User: What part of the target does this binder cover? The target is a TOBE domain-containing protein from an unclassified Pseudomonas, possibly just one domain of it, and the design is a 78-residue minibinder.

Target: MASPHNTPFATPTMPALNGVNRLFGRYQSRDDGAVLTFGGALLRVPVERVQAEVGERLMISLRPESIRLDALGPDTLLSATVIAHVTHGDHVEIQVDVPALGSNLFVRHSGHDALSRWPVGAAAGLSFDVQGLTAVAAELPSSL

Starting binder: MSDLERRVLALGARVFREQGREFTERYRRVASRYARLLEQLSGPARENVKRQYVNYLFDVYGDPDPDELAAAVARLFR

The two are predicted to dock like this:
Amino acid sequence: MASPHNTPFATPTMPALNGVNRLFGRYQSRDDGAVLTFGGALLRVPVERVQAEVGERLMISLRPESIRLDALGPDTLLSATVIAHVTHGDHVEIQVDVPALGSNLFVRHSGHDALSRWPVGAAAGLSFDVQGLTAVAAELPSSL
Amino acid sequence: MSDLERRVLALGARVFREQGREFTERYRRVASRYARLLEQLSGPARENVKRQYVNYLFDVYGDPDPDELAAAVARLFR
């Protein structure tokens, strides 16, 4: 019943495909690690995580366990609003709306306190585990 | 529509106009979502989200000039 809704934000349907979040960005430089931009954020990752040329557009993949929710602070890379929880036996997936990406992401929460810590409507910051990130060259969706 | 949302939309429209692009409904919806986040926030977190919105606007069009980014953030805070 509580199926995820497809967002009408003209971004390609990416989140949760095969349990993987997908977002679009750009390969900005590789002089000191690979610098990726997406949604106005910068993230530095190991160069071997990126299969593309500098300057190319990227499809960036992250599993829900490679994203964490944090309290918003001055160092928060991207912000999100909690829109749903999907309970599994030993964990909760939290669905969040990320305005900068025009799409939803799924975040794995390993504690039993998801509802109290991250209720629907809560604002949160996103943190990314760069060891769980991969990126490949991608064509920009035509609707952008 | 709140005053905050009006200002967030106005900044988006101005940035797009200066870059010769149409500020379509897709981008207006993103702007409204940022406004909703900002309404929940205060202090340094709110200031950070304002900067995130400005970074988003310039990233959609390309690599921003640091001086242009600073000016856009100042305009949003005005």

Expert: It covers a surface of loops and strand edges. The target's loop from Leu72 to Leu77 leads into a strand carrying Leu78 and Ser79, with a helical patch at Pro99 and Ala100 and a turn at Gly39 and Gly40 nearby. The binder's second helix lies mainly over Pro99, while its third runs from the loop to the glycine turn.

All structures and outcomes here are computed rather than measured, with each effect judged by comparing how well the predicted interfaces score. Each mutant is compared with the parent, meaning the best design so far.

User: What does R26E do?

Expert: R26E ranks worse than the starting design. The binder's Arg26, in the second helix, rests against Leu144 at the very end of the target. With glutamate there, the model cannot place the binder with confidence. The shorter side chain may lose that contact, or the reversed charge may be unfavorable; the swap changes both at once.

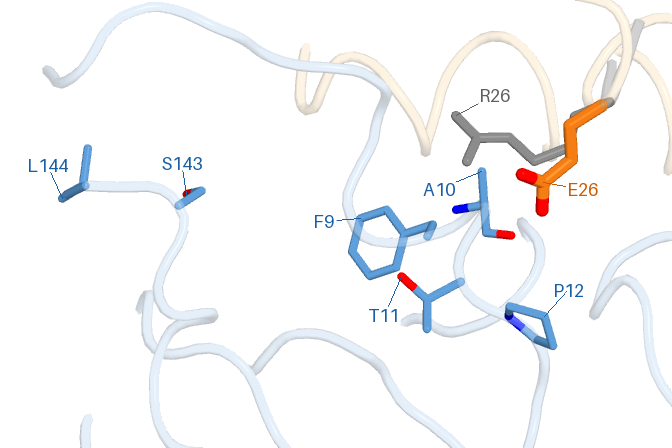
R26E near the target's Ser143 and Leu144, with the old side chain in gray, the new one in orange and target residues in blue. Each close-up shows one of several predicted models, with close polar atoms joined by dashes; a bond that most other predictions lack is treated as absent in the text.

User: What about D59E?

Expert: This mutant is less likely to bind, by the model. Asp59, in the binder's third helix, hydrogen bonds to the target's Thr37 and to the backbone of Gly40, which it also lies against. Glutamate leaves the docking uncertain. Since the charge is unchanged, the likely problem is reach: an extra methylene could carry the carboxylate past its partners.

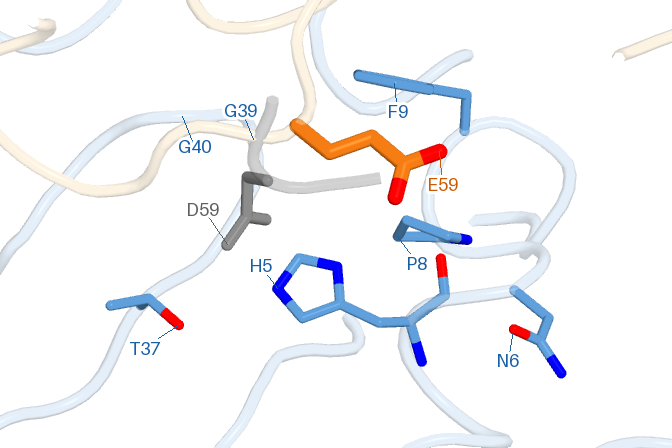
D59E beside the target's Thr37, Gly39 and Gly40.

User: How does R33Y fare?

Expert: Predicted affinity is much higher, and this mutant becomes the parent. Arg33, in the binder's second helix, forms a salt bridge with the target's Asp97 and touches Pro99. Tyrosine gives up the salt bridge but keeps Pro99, lies against Ser79 and hydrogen bonds to the backbone of Ala80. A rigid ring with a polar tip plausibly suits this strand edge better than a flexible, charged chain.

The binder also shifts. Its Ala45 and Asn48 now pack against the target's Gly73, Asn48 trades a backbone hydrogen bond with Gly73 for one with Pro74, and its Tyr34 leaves Pro99. Some of the gain may come from this reseating.

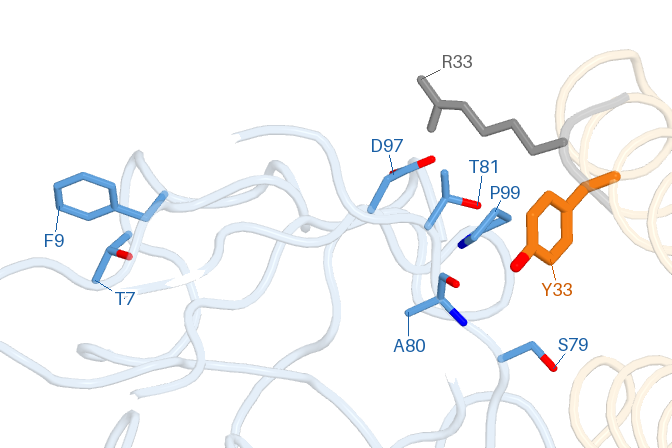
R33Y among the target's Ser79, Ala80, Thr81, Asp97 and Pro99.

User: With Tyr33 in place, what happens with P44V?

Expert: P44V is predicted to be strongly deleterious. Pro44, near the start of the binder's third helix, sits against the target's Pro74, and the valine mutant has no reliable docked structure. Proline is well suited to the first turn of a helix and offers a compact ring for packing. Valine is also nonpolar, but probably reproduces neither feature.

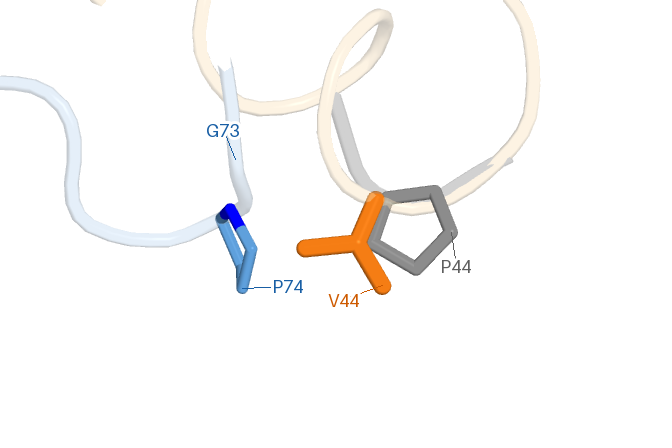
P44V overlaid on the parent's pose, by the target's Gly73 and Pro74.

User: And F23D?

Expert: It ranks worse. Neither phenylalanine nor aspartate at this binder loop position keeps a consistent contact with the target, so the contacts don't explain the result. Replacing an aromatic ring with a charge might disturb the binder's own packing.

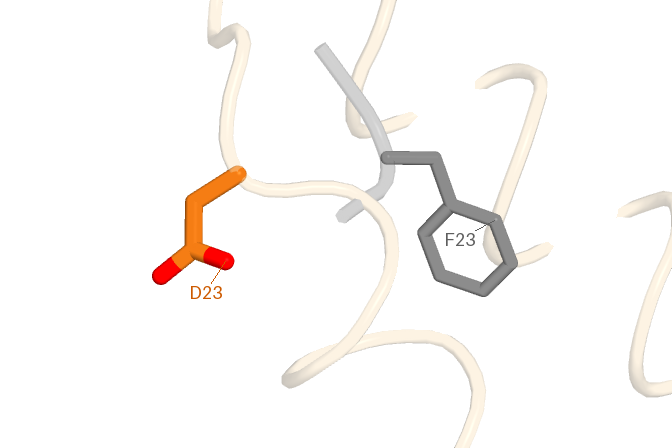
F23D with the parent overlaid on the mutant's pose and no target residue close enough to draw.

User: What is the prediction for N48I?

Expert: The model makes this mutant far less likely to bind. Asn48, in the binder's third helix, nestles against the target's Gly73, Pro74 and Thr76 and hydrogen bonds to the backbone of Pro74 and Thr76. With isoleucine, no convincing arrangement emerges. It is similar in size but has no amide, so it would presumably cover the loop's polar backbone without satisfying it.

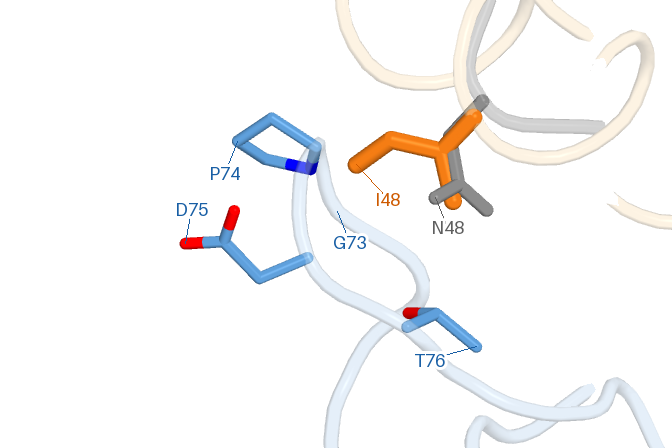
N48I overlaid on the parent's pose, along the target's loop from Gly73 to Thr76.

User: How does Q52F compare with the parent?

Expert: Its predicted affinity is far lower. The binder's Gln52, one helical turn beyond Asn48, packs against the target's Leu77 and Leu78 and hydrogen bonds to both the backbone and the side chain of Ser79. The phenylalanine mutant cannot be docked with any certainty. Although the leucines might seem to invite a hydrophobic ring, it cannot replace the bonds to Ser79 and may be too broad for the space.

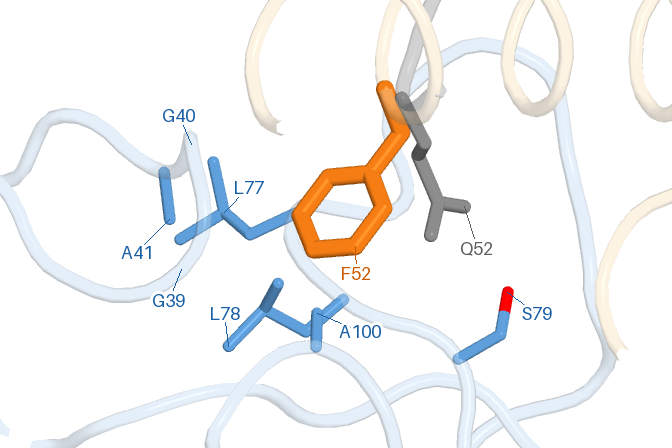
Q52F overlaid on the parent's pose, near the target's Leu77, Leu78 and Ser79.

User: What comes of A45N?

Expert: A45N is predicted to be very harmful. Ala45, early in the binder's third helix, fits against the target's Leu72 and Gly73, and asparagine leaves the binder's position unresolved. A methyl group lets a helix approach a loop closely. A larger, polar side chain probably crowds that fit and is a poor partner for leucine.

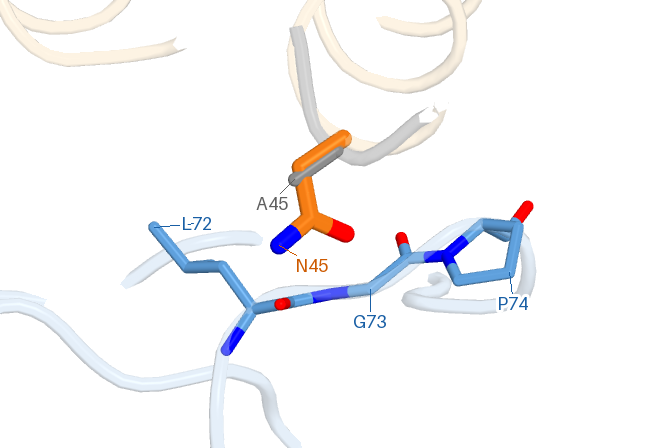
A45N overlaid on the parent's pose, facing the target's Leu72, Gly73 and Pro74.

User: What does the model make of Y34I?

Expert: It ranks far below the parent. Tyr34, in the binder's second helix, only grazes the target's Ala100, yet with isoleucine the model finds no trustworthy complex. So light a contact hardly accounts for the loss. The ring may help hold the binder's helices in position, a role that a shorter, branched side chain could fail to fill.

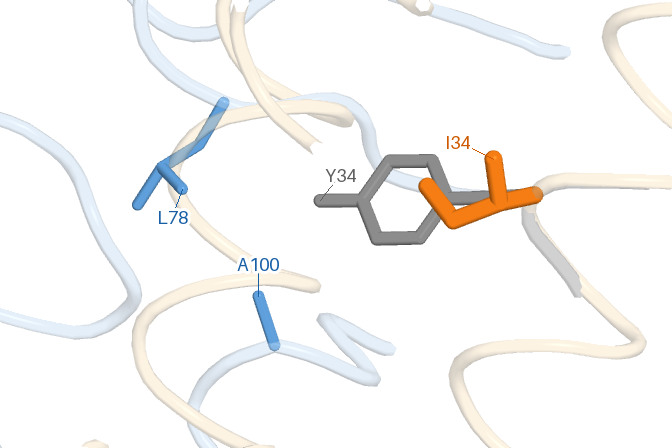
Y34I overlaid on the parent's pose, near the target's Leu78 and Ala100.

User: And Q52W?

Expert: Q52W is much less likely to bind, by the model. The binder again loses the glutamine that lies along the target's Leu77 and Leu78 and bonds to Ser79, and no dependable pose takes its place. Tryptophan can donate a hydrogen bond, but its bulky, rigid ring is unlikely to mimic a slender amide that both donates and accepts.

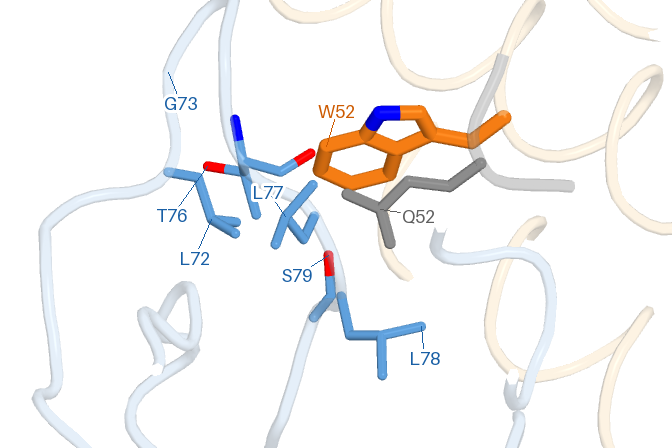
Q52W overlaid on the parent's pose, beside the target's Thr76, Leu77, Leu78 and Ser79.

User: What effect does R51I have?

Expert: Predicted affinity drops sharply. Arg51, in the binder's third helix, hydrogen bonds to the backbone of the target's Pro74, whereas the isoleucine mutant has no well-defined placement. Arginine has the length and the donor groups to reach an exposed carbonyl. Isoleucine has neither, which probably leaves this loop less securely held.

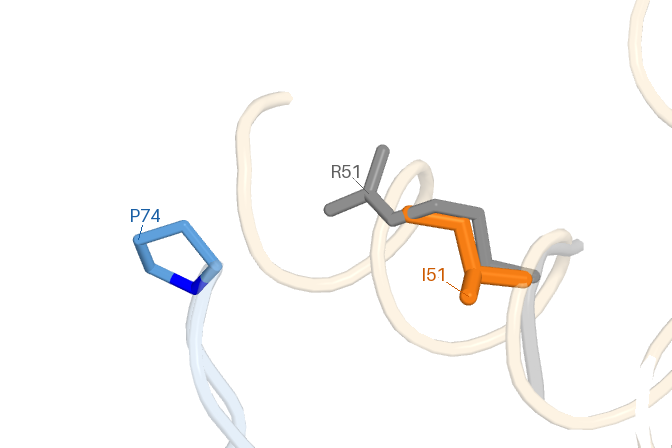
R51I overlaid on the parent's pose, near the target's Pro74.

User: How does V8L turn out?

Expert: V8L is predicted to be beneficial, and the new parent carries it together with R33Y. Position 8 is in the binder's first helix, and neither valine nor leucine there makes lasting contact with the target, so the interface offers no direct explanation. Leucine favors helices more than valine does and might improve the binder's internal packing.

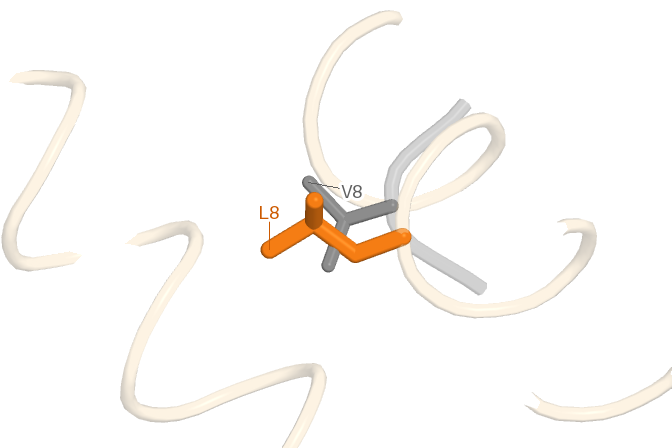
V8L in the binder, with no target residue near enough to be shown.

User: From that parent, what does Y56S do?

Expert: Predicted affinity is lower. Tyr56, in the binder's third helix, packs against the target's Gly39 and Ala100. Serine only brushes Gly39, Gly40 and Ala100, and the binder shifts. Glycine and alanine leave a shallow surface that a broad ring can cover, and serine seems too small to span it despite keeping a hydroxyl.

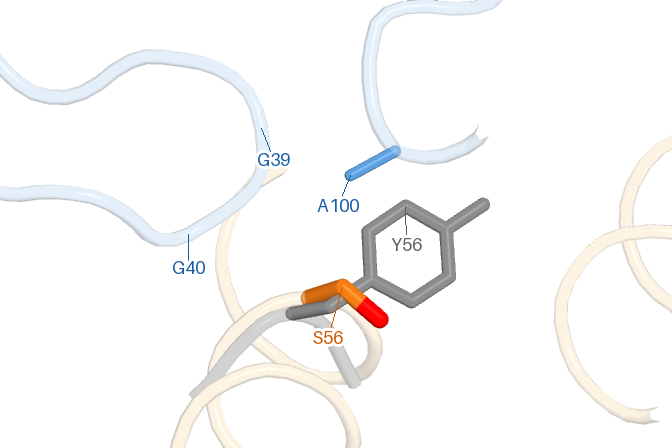
Y56S facing the target's Gly39, Gly40 and Ala100.

User: What about P44M?

Expert: This swap ranks much worse. The binder's Pro44 lies against the target's Pro74, and with methionine the model settles on no credible pose. Methionine is flexible and unbranched, unlike valine, so branching alone is unlikely to explain the losses here. What both lack is proline's ring and its constraint on the backbone.

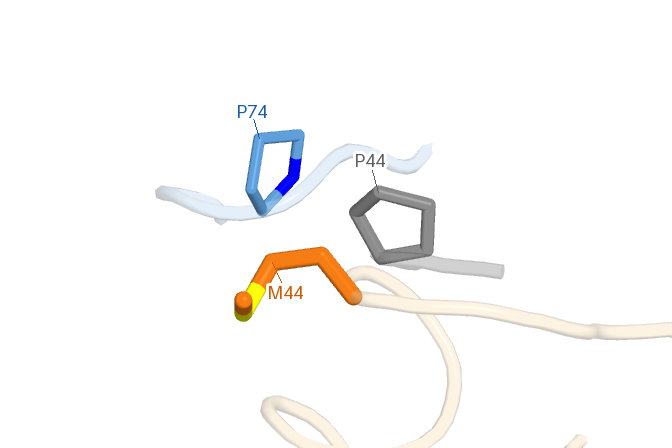
P44M overlaid on the parent's pose, next to the target's Pro74.

User: And R21P?

Expert: R21P is predicted to be highly deleterious. Position 21 lies in a binder loop and has no persistent target contact as either arginine or proline, but the binder's pose moves. Proline restricts the backbone and removes an amide hydrogen, so it may reshape the link between the first two helices. The contacts alone do not reveal the cause.

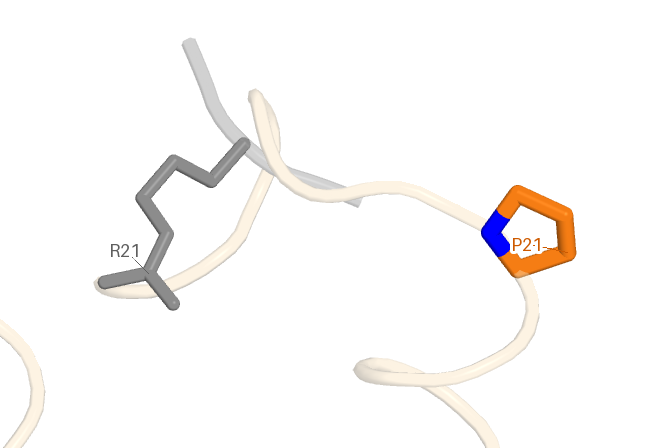
R21P with the parent overlaid on the mutant's pose and no target residue within drawing range.

User: What is the result for Q52Y?

Expert: By the model, this mutant is far less likely to bind. In the current parent, Gln52 touches the target's Leu78 and still bonds to the backbone and side chain of Ser79. Tyrosine yields no believable docking, and its hydroxyl probably sits too far out to replace the amide. Phenylalanine, tryptophan and tyrosine all lose heavily here, which suggests that the site needs glutamine's slim shape, its hydrogen bonding, or both.

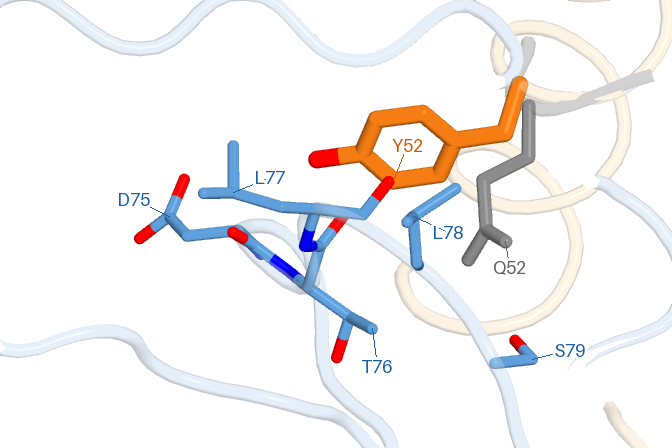
Q52Y overlaid on the parent's pose, along the target's Asp75 to Ser79.

User: How does P44F do?

Expert: It is predicted to be severely harmful. The contact between the binder's Pro44 and the target's Pro74 gives way to a complex the model cannot pin down. Aromatic rings often stack well on proline, but phenylalanine does not rescue this position. Taken with valine and methionine, it suggests that proline's compact shape or its role in starting the helix matters more than hydrophobicity.

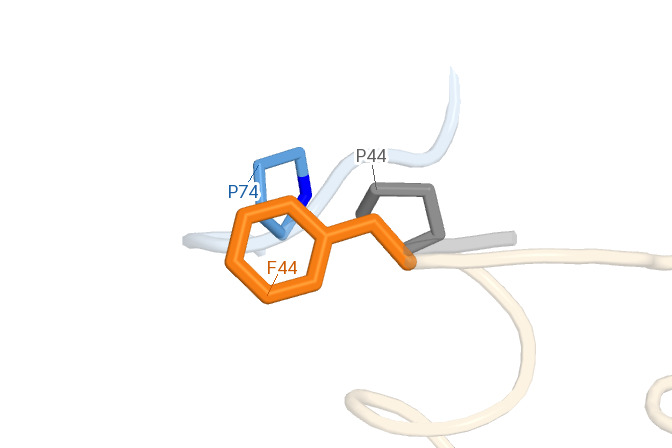
P44F overlaid on the parent's pose, with the target's Pro74.

User: Which design is best overall?

Expert: The best is V8L/R33Y, which ranks far better than the start and has a confidently predicted interface. R33Y supplies the large step and V8L a further gain.

Final binder: MSDLERRLLALGARVFREQGREFTERYRRVASYYARLLEQLSGPARENVKRQYVNYLFDVYGDPDPDELAAAVARLFR

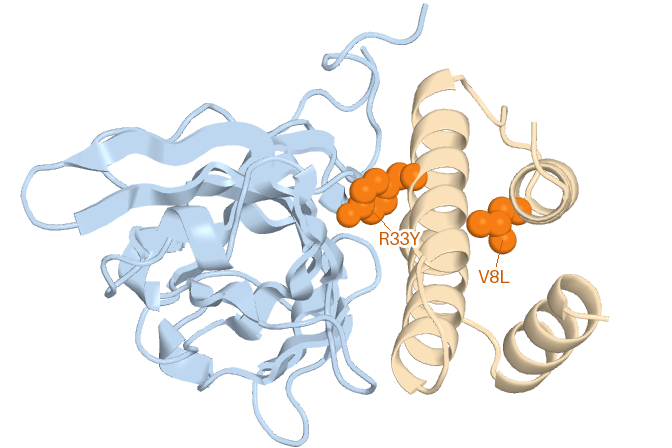
The whole final complex, with the target in pale blue, the binder in pale orange and the side chains changed by V8L/R33Y as orange spheres.

User: What does this target want from a binder?

Expert: The predictions favor a close fit to its exposed backbone. Along the target's loop and strand from Leu72 to Ser79, that means compact residues at binder positions 44 and 45, proline and alanine, followed by hydrogen-bonding side chains of suitable reach: Asn48, Arg51 and Gln52. At the glycine turn, they favor the broad ring of Tyr56 and the short carboxylate of Asp59.

At binder position 33 they prefer tyrosine to a salt-bridging arginine. In the final model it packs on the target's Pro99 and hydrogen bonds to Thr81 and the Ala80 backbone. The binder's Val30, Leu37, Leu41, Asn55 and Asp63 also touch the target, though no swap tests them. With little or no direct contact, the binder's Leu8, Arg21, Phe23 and Tyr34 are still preferred over the alternatives tried, perhaps because they support the fold.

The predictions argue against aromatics at binder position 52, isoleucine in place of the polar groups at 48 and 51, replacing Pro44, enlarging Ala45 or Asp59, shrinking Tyr56, and reversing the charge at 26.